User: The target is a spore coat protein from Bacillota: MLTEQEIMNNALKEMLFHEESMAKKYAHLSQQIHDPKLKQMLKEMEQGARNHYNTLTQTMSKFSIV

The starting antibody Fv is: VH: QVQLQQSGPRLVRPSQTLSLTCAISGDSVSASRIYWSWIRQSPSRGLEWLGRTYYYDVWVNDYAVSVKSRITVNPDTSRNQFTLQLNSVTPEDTALYYCARLIHSPKEYYFDYWGQGTLVTVSS VL: QSALTQPASVSGSPGQSITISCTGTSSDVGSLLFVSWYQQHPDKAPKVLLYDVNKRPSGVSSRFSGSKSGNTASLTISGLQAEDQADYHCSSLAGMFSDVFGGGTKLTVL

The predicted pose of the binder on its target:
């Protein structure tokens, strides 16, 4: 049976991977899109994922995630 | 069993392009949760991570800041390999070059298989 | 100049325990997420000893252990043996888009 700490470790690491993947997907799609409004929206979504990634790394440090 | 086999020239002239190939057996270059990486080693700098390529719904590349303007890492799914291209080399690029596989997942993050190494000398 | 700082060399006698440190020196590696350690004998590629700070892959001796405190990770080798004489490298995730290695530590077994 996993401890609460182990459950939190696994969840935070999985969310970190998810935000990295989403940021890279938005960046790739924005390079392919010609419409300026849609391209800008995708760039903003990328920045959002980057901000979430940074928040997750700070949270993982605070909770001593290993 | 995964094996990484390196090939490429051992001598490159300054200002030219260094090109190396890493052929993969026992795995696919498009495998999920895998980063395909290039790392070099010199007496003065130790191991230096250069960059990676991987597939996650799209092909992704990440490069070290120190070489970002000069480096390209390309996958080749038809030959099951990936390449390093480093432009505008100088003698400071003389090093032992490794390709390596990195497992990346919530539970595992490390370089588990390495190529044999290719010593590249940049000299006139 | 590596963002992960290791001592250039350490030494020990057979049977002793030694510890090699790996310290993050920038904000990108200060939290030391996903720390791994590699052993490298002369003329050989590195081989993983530990990942995720303290986990051993199958086939790695329990004499190798790891820990982290603050911005410093440590590799401890207990029961030092002659074949442990090698170079040791730490590695960590460096921000979202890169990996980084420490400068390496040469271990001499006296």
């Amino acid at each position: 049976m996993l401890t609460e700490q182990e459950i939190m470790n696994n969840a935070l690491k999985e969310m970190l991977f998810h935000e990295e993947s989403m940021a890279k997907k938005y960046a790739h799609l924005s390079q392919q899109i010609h419409d300026p409004k849609l391209k800008q929206m995708l760039k903003e979504m990328e920045q959002g994922a980057r901000n979430h990634y940074n928040t997750l790394t700070q949270t993982m440090s605070k909770f001593s995630i290993v | 069993q995964v094996q990484l086999q390196q090939s490429g020239p051992r001598l490159v002239r300054p200002s030219q392009t260094l090109s190396l190939t890493c052929a993969i057996s026992g795995d696919s270059v498009s495998a999920s949760r895998i980063y395909w990486s290039w790392i070099r080693q010199s007496p003065s700098r130790g191991l230096e991570w250069l960059g990676r390529t991987y597939y996650y719904d799209v092909w992704v590349n990440d490069y070290a800041v120190s070489v970002k303007s000069r480096i390209t890492v390309n996958p080749d799914t038809s030959r099951n390999q990936f390449t390093l291209q480093l432009n505008s080399v100088t003698p400071e690029d003389t090093a032992l070059y490794y390709c390596a596989r990195l497992i990346h997942s919530p539970k595992e993050y490390y370089f588990d298989y390495w190529g044999q190494g290719t010593l590249v000398t940049v000299s006139s | 100049q590596s963002a992960l700082t290791q001592p250039a060399s350490v030494s020990g006698s057979p049977g002793q325990s030694i510890t090699i440190s790996c310290t993050g020196t920038s904000s990108d590696v200060g939290s030391l997420l996903f720390v791994s350690w590699y052993q490298q004998h002369p003329d050989k590629a590195p081989k993983v000893l530990l990942y995720d700070v303290n986990k051993r892959p199958s086939g790695v001796s329990s004499r190798f252990s790891g820990s982290k405190s603050g911005n410093t990770a440590s590799l401890t080798i207990s029961g030092l043996q002659a074949e442990d004489q090698a170079d040791y490298h730490c590695s960590s995730l460096a921000g979202m888009f890169s990996d980084v290695f420490g400068g390496g530590t040469k271990l001499t077994v006296l």

Where is the site?

Advisor: The modelled site is mostly helical: target K13, E14, L16, F17, E20, A23, K24, K25 and H28, then R50, Y53, T57, M60 and S61, plus loop residues I65 and V66. Numbering runs sequentially along each chain, without an antibody scheme. All structures and binding changes here are computed, and none is confirmed by measurement.

User: Is the variant with light-chain L33F and L93V a better binder than the start?

Advisor: These leucines sit in CDR-L1 and CDR-L3, with unknown contacts because the start cannot be placed reliably on the target. The designs are predicted to be on par, so the start remains the running best. The variant's placement is also uncertain, leaving no structural explanation.

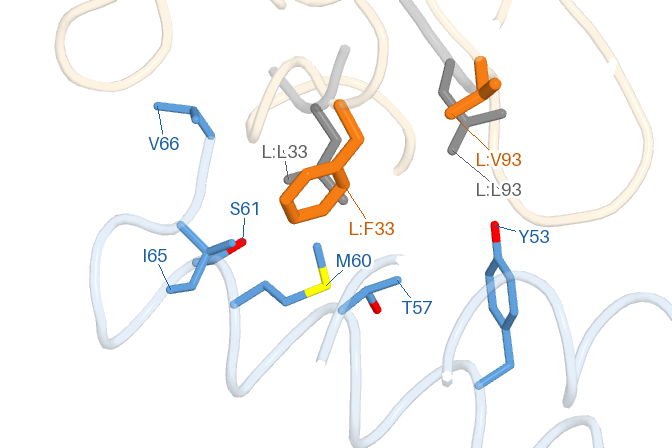
Light-chain L33F and L93V with target Y53, T57 and M60; old side chains are gray, new ones orange and target residues blue. Each close-up shows one of several predicted models, with close polar atoms joined by dashes; the text counts only contacts that most of the models share.

User: Is heavy-chain Y56Q stronger or weaker than the running best?

Advisor: Y56, in CDR-H2, likewise has no reliable contacts. The variant is predicted to be far stronger and becomes the running best. It now has a credible pose, though Q56 only grazes target S21 and K25. Perhaps the smaller, flexible side chain lets the loop settle against the helix.

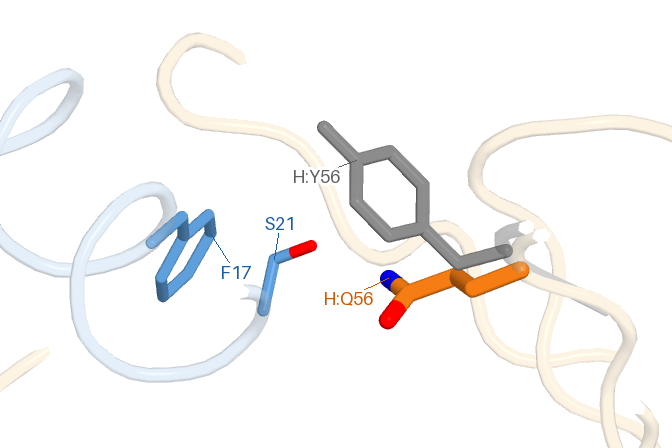
Heavy-chain Y56Q with target F17 and S21.

User: Can I order heavy-chain H104M without losing binding?

Advisor: H104, in CDR-H3, rests against target F17 and hydrogen-bonds to E20. No, predicted binding drops. Methionine keeps the F17 contact but cannot donate that hydrogen bond, which probably outweighs the mixed changes elsewhere.

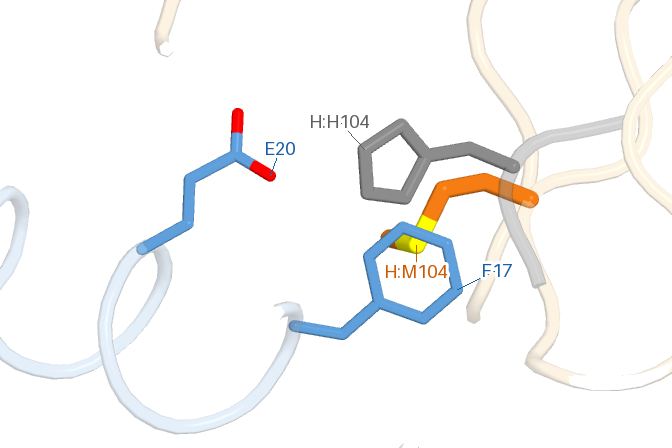
Heavy-chain H104M with target F17 and E20.

User: Would you keep or drop light-chain F97N?

Advisor: F97, in CDR-L3, lies against target K24 and R50. Keep it; predicted binding improves, making this the running best. N97 hydrogen-bonds to target K24, which light-chain M96 now also touches. A polar side chain plausibly suits these charged neighbors better than a ring.

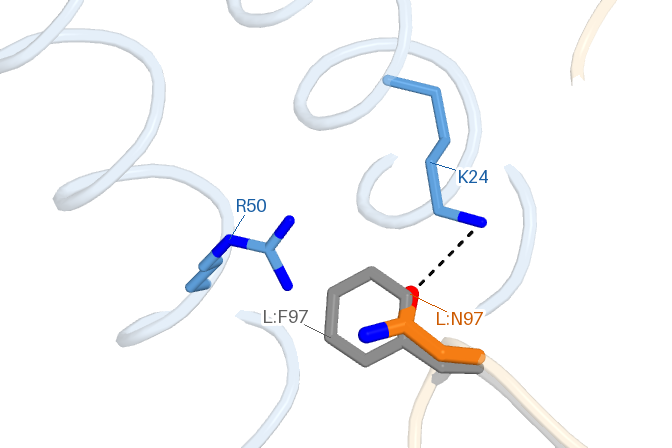
Light-chain F97N with target K24 and R50.

User: Does heavy-chain H104L do anything to binding?

Advisor: The histidine still touches target F17 and bonds to E20. Yes, the mutation greatly weakens predicted binding. Leucine retains only the F17 contact, and heavy-chain P106 loses its packing against target K13 and F17. Other residues pick up E20, apparently without compensating. As with methionine, hydrophobic contact alone seems insufficient.

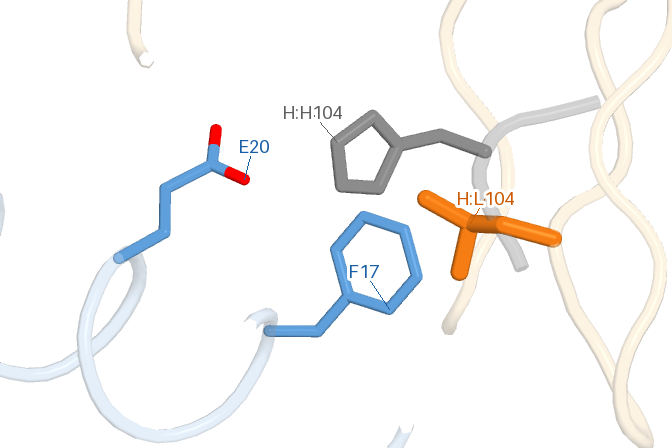
Heavy-chain H104L with target F17 and E20.

User: Is binding preserved, improved or reduced following light-chain S31F?

Advisor: S31, in CDR-L1, just brushes target T57 and S61. Predicted binding is preserved, and the running best stands. Phenylalanine lies across target T57, Q58 and S61, but covering such polar residues with a ring may earn little.

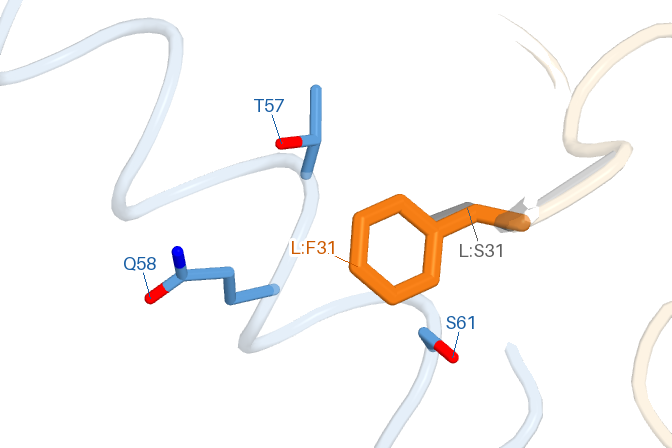
Light-chain S31F with target T57, Q58 and S61.

User: Does heavy-chain P106D make a better binder?

Advisor: P106, in CDR-H3, nestles against target K13, E14 and F17. No, it is predicted to be a far poorer one. Aspartate touches target N10 and E14, and heavy-chain H104 loses its bond to target E20. Repulsion from E14 and the loss of proline's packing and rigidity probably outweigh the contacts gained elsewhere.

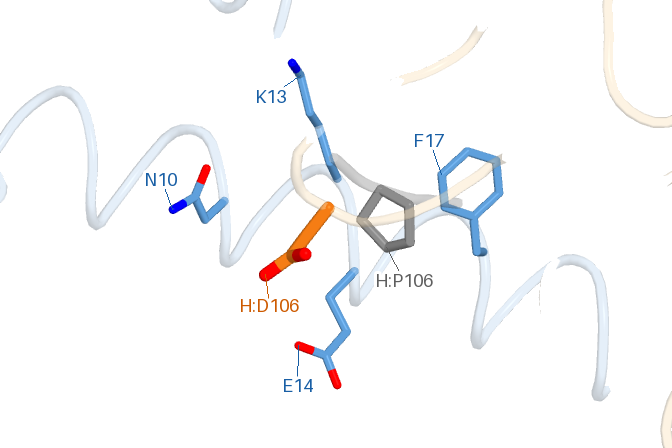
Heavy-chain P106D with target N10, K13, E14 and F17.

User: Which describes heavy-chain R52K, stronger or weaker?

Advisor: R52, in CDR-H2, sits near target K24, another positive charge. Weaker, the prediction says. Lysine makes no lasting target contact, and heavy-chain Y54 loses its bond to target K24, while heavy-chain D57 stops packing against target K25. Arginine may help organize the loop despite the like charge.

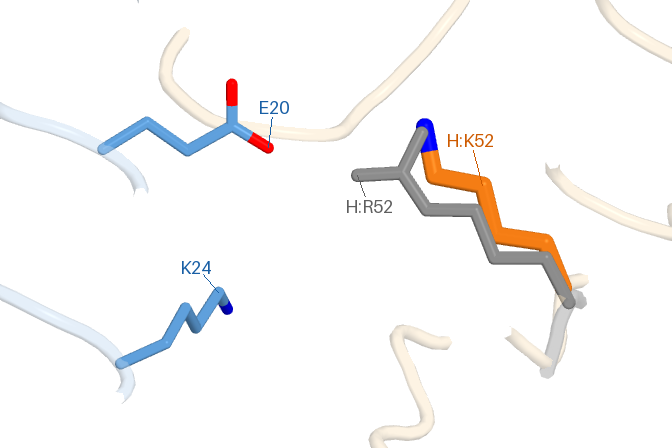
Heavy-chain R52K with target E20 and K24.

User: Can I order light-chain F34Y without risking binding?

Advisor: F34, in CDR-L1, contacts target K13, L16 and F17. No, binding is expected to drop. Tyrosine keeps only K13, and among other shifts, heavy-chain Y109 leaves target F17. The added hydroxyl may fit poorly in this hydrophobic patch.

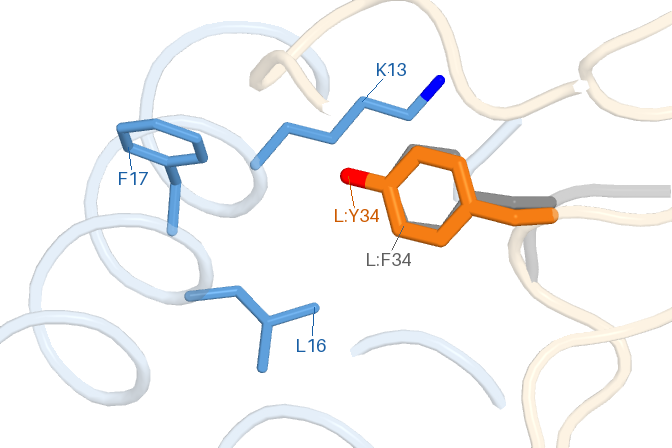
Light-chain F34Y with target K13, L16 and F17.

User: Would you keep heavy-chain R52N combined with light-chain M96H?

Advisor: R52 is near target K24, while M96, in CDR-L3, fits among target E20, A23, K24, R50 and Y53. Drop it; predicted binding suffers greatly. N52 has no stable contact, H96 only skims target Y53 and N54, and light-chain G95 loses its backbone bond to Y53. Losing methionine's packing is a plausible cause, but neither mutation is isolated.

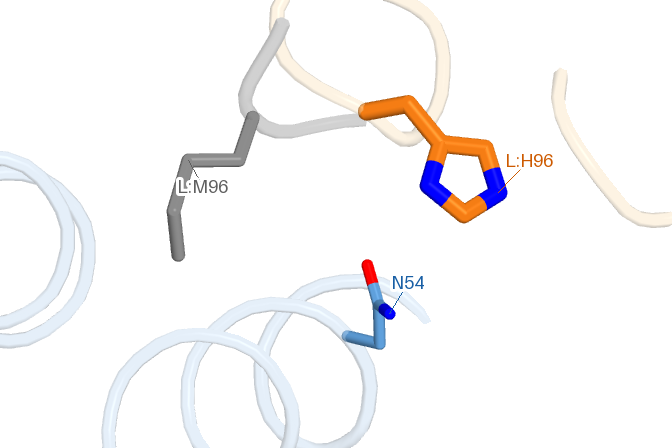
Light-chain M96H with target N54, the old binder overlaid on the new pose.

User: Do heavy-chain Q56Y and V58I together affect binding?

Advisor: In CDR-H2, Q56 grazes target S21 and K25, and V58 touches target H28. Yes, they weaken predicted binding. The restored tyrosine presses against target S21 and K25, and isoleucine against K25 and H28. The added contacts do not explain the loss, though it agrees with the earlier preference for glutamine.

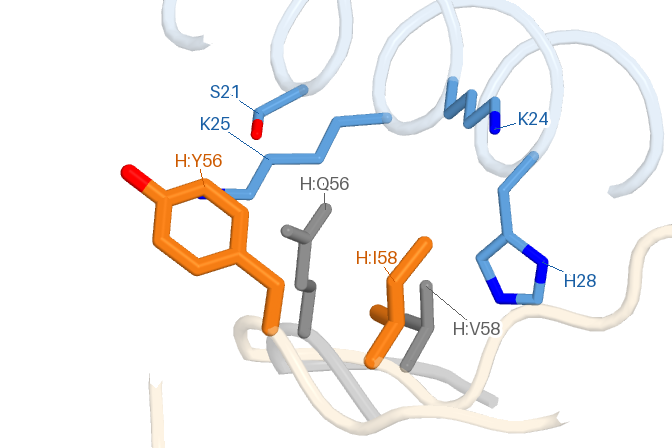
Heavy-chain Q56Y and V58I with target S21, K24, K25 and H28.

User: Does heavy-chain Y54Q preserve, improve or reduce binding?

Advisor: Y54, in CDR-H2, hydrogen-bonds to target K24. Predicted binding is reduced. Glutamine holds no steady contact, and light-chain N97 also loses its bond to K24. Those losses may matter, but new bonds form elsewhere, so the cause is unclear.

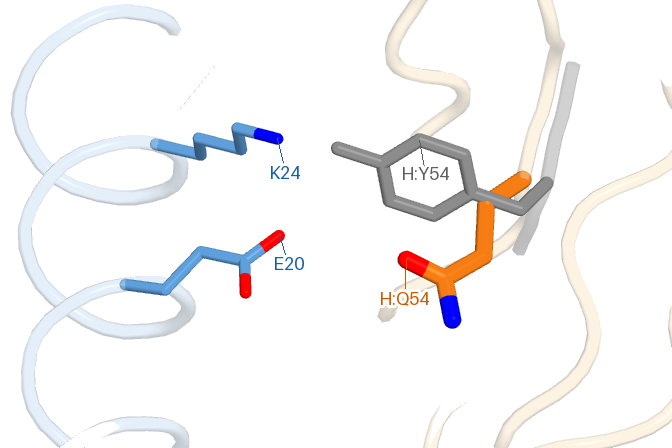
Heavy-chain Y54Q with target E20 and K24.

User: Is the variant with heavy-chain R52Y and Q56L better than the running best?

Advisor: R52 neighbors target K24, and Q56 lightly touches target S21 and K25. No, it is a poorer binder in the prediction. Y52 finds no stable partner, L56 lies against target K24 and K25, and heavy-chain D57 loses its K25 packing. Every replacement of R52 accompanies a predicted loss, although leucine could contribute here.

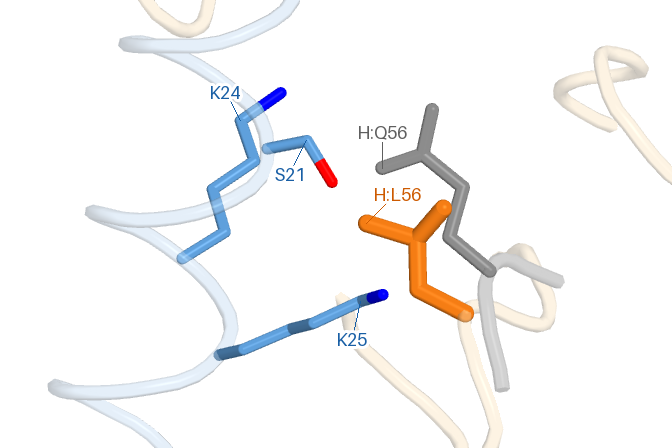
Heavy-chain Q56L with target S21, K24 and K25.

User: Is heavy-chain Y54G with light-chain N97E stronger or weaker?

Advisor: Both old residues hydrogen-bond to target K24. The variant is predicted to be stronger and becomes the running best. G54 makes no steady contact, while E97 forms a salt bridge with target R50. Heavy-chain R52 bridges to target E20, and heavy-chain Y35 and the light-chain M96 backbone bond to target K24, though light-chain D52 loses its bridge to target K13. Better charge pairing may explain the gain, but neither mutation can be credited alone.

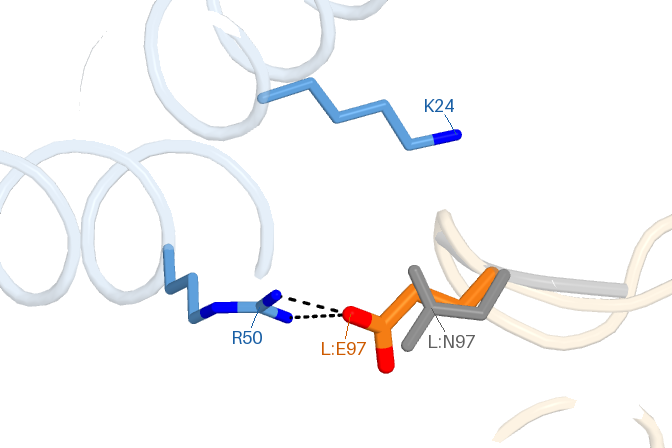
Light-chain N97E with target K24 and R50.

User: Can I order light-chain E97D without losing binding?

Advisor: E97 pairs with target R50. Yes, binding is expected to hold steady; the running best keeps glutamate. Aspartate bridges to both target K24 and R50, but heavy-chain Y35 and light-chain M96 lose their bonds to K24, possibly cancelling the gain.

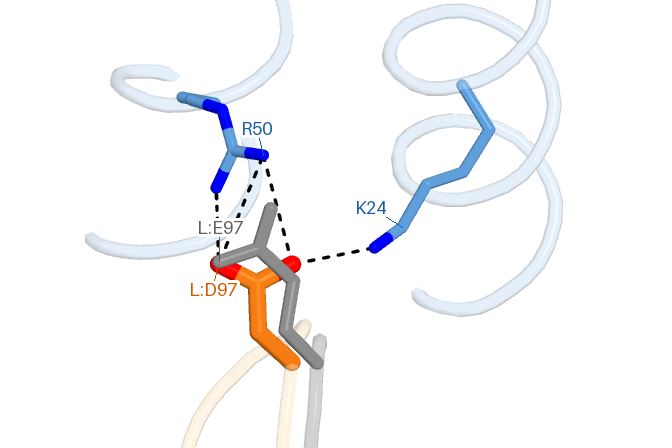
Light-chain E97D with target K24 and R50.

User: Would you keep or drop light-chain G95N?

Advisor: G95, in CDR-L3, makes a backbone hydrogen bond to target Y53. Either way; predicted binding hardly shifts, so glycine stays. Asparagine only brushes Y53, suggesting that this bond is dispensable.

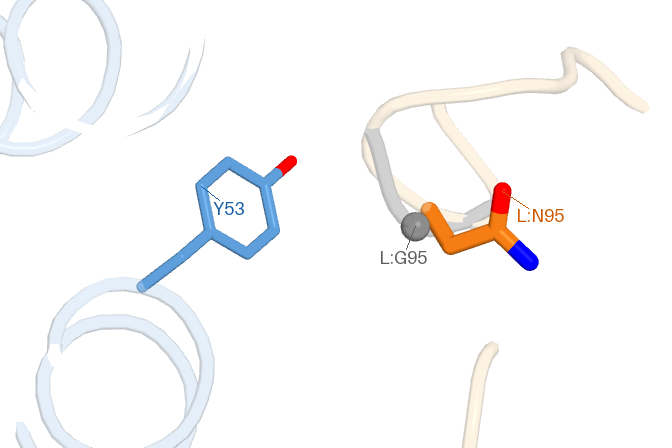
Light-chain G95N with target Y53.

User: Does heavy-chain V60Y together with light-chain G95N do anything?

Advisor: V60, in CDR-H2, rests against target K24, and G95 bonds to target Y53. Not really; the pair is predicted to be neutral, and the running best stands. Y60 still contacts target K24 and N95 skims Y53. The light-chain D52 bridge to target K13 returns while heavy-chain D57 loses packing against target K25, perhaps an even trade.

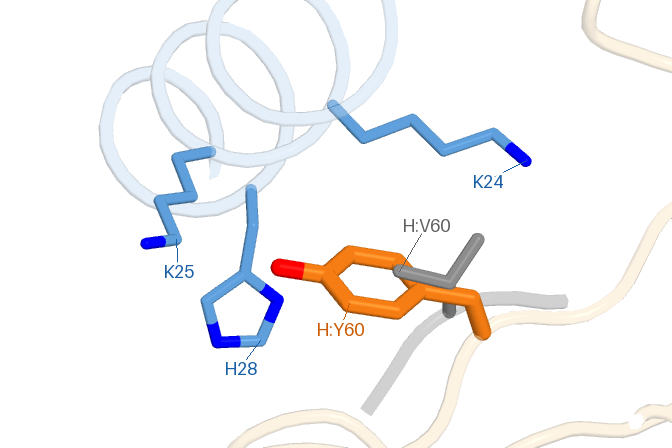
Heavy-chain V60Y with target K24, K25 and H28.

User: Which design ranks best overall?

Advisor: The one carrying heavy-chain Y54G and Y56Q and light-chain F97E relative to the start. It is predicted to bind far better, with a confidently modelled interface: VH: QVQLQQSGPRLVRPSQTLSLTCAISGDSVSASRIYWSWIRQSPSRGLEWLGRTGYQDVWVNDYAVSVKSRITVNPDTSRNQFTLQLNSVTPEDTALYYCARLIHSPKEYYFDYWGQGTLVTVSS VL: QSALTQPASVSGSPGQSITISCTGTSSDVGSLLFVSWYQQHPDKAPKVLLYDVNKRPSGVSSRFSGSKSGNTASLTISGLQAEDQADYHCSSLAGMESDVFGGGTKLTVL

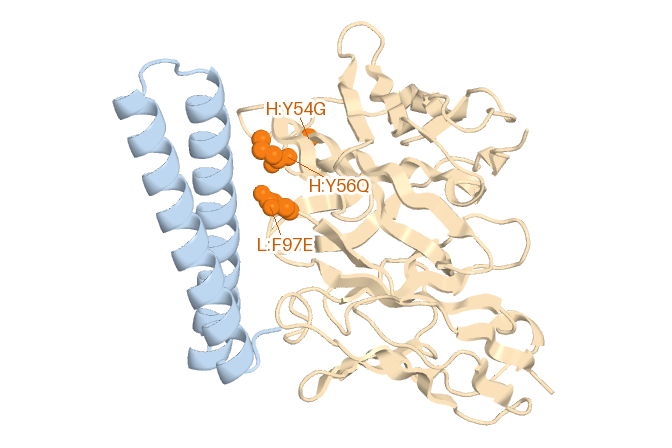
The final complex, with the target pale blue, the binder pale orange and side chains differing from the start as orange spheres.

User: What does this target want from a binder?

Advisor: The predictions favor close packing around target F17, supplied by heavy-chain H104, P106 and Y109 and light-chain F34, with the histidine also bonding to target E20. Flexible, hydrophobic light-chain M96 reaches target A23 and Y53, and light-chain L33 covers target T57 and M60.

Around that packing, they favor complementary charges: heavy-chain R52 for target E20, heavy-chain D62 and D57 for target K24 and K25, and either acidic residue at light-chain 97 for target R50. Glutamine is preferred to tyrosine at heavy-chain 56, while glycine at heavy-chain 54 is supported only alongside an acidic light-chain 97.

They disfavor hydrophobic replacements for heavy-chain H104, an acid beside target E14, a hydroxyl on light-chain F34 and replacing heavy-chain R52. Extra bulk at light-chain 31 or 95, or at heavy-chain 60 in the pairing tried, brings no predicted gain.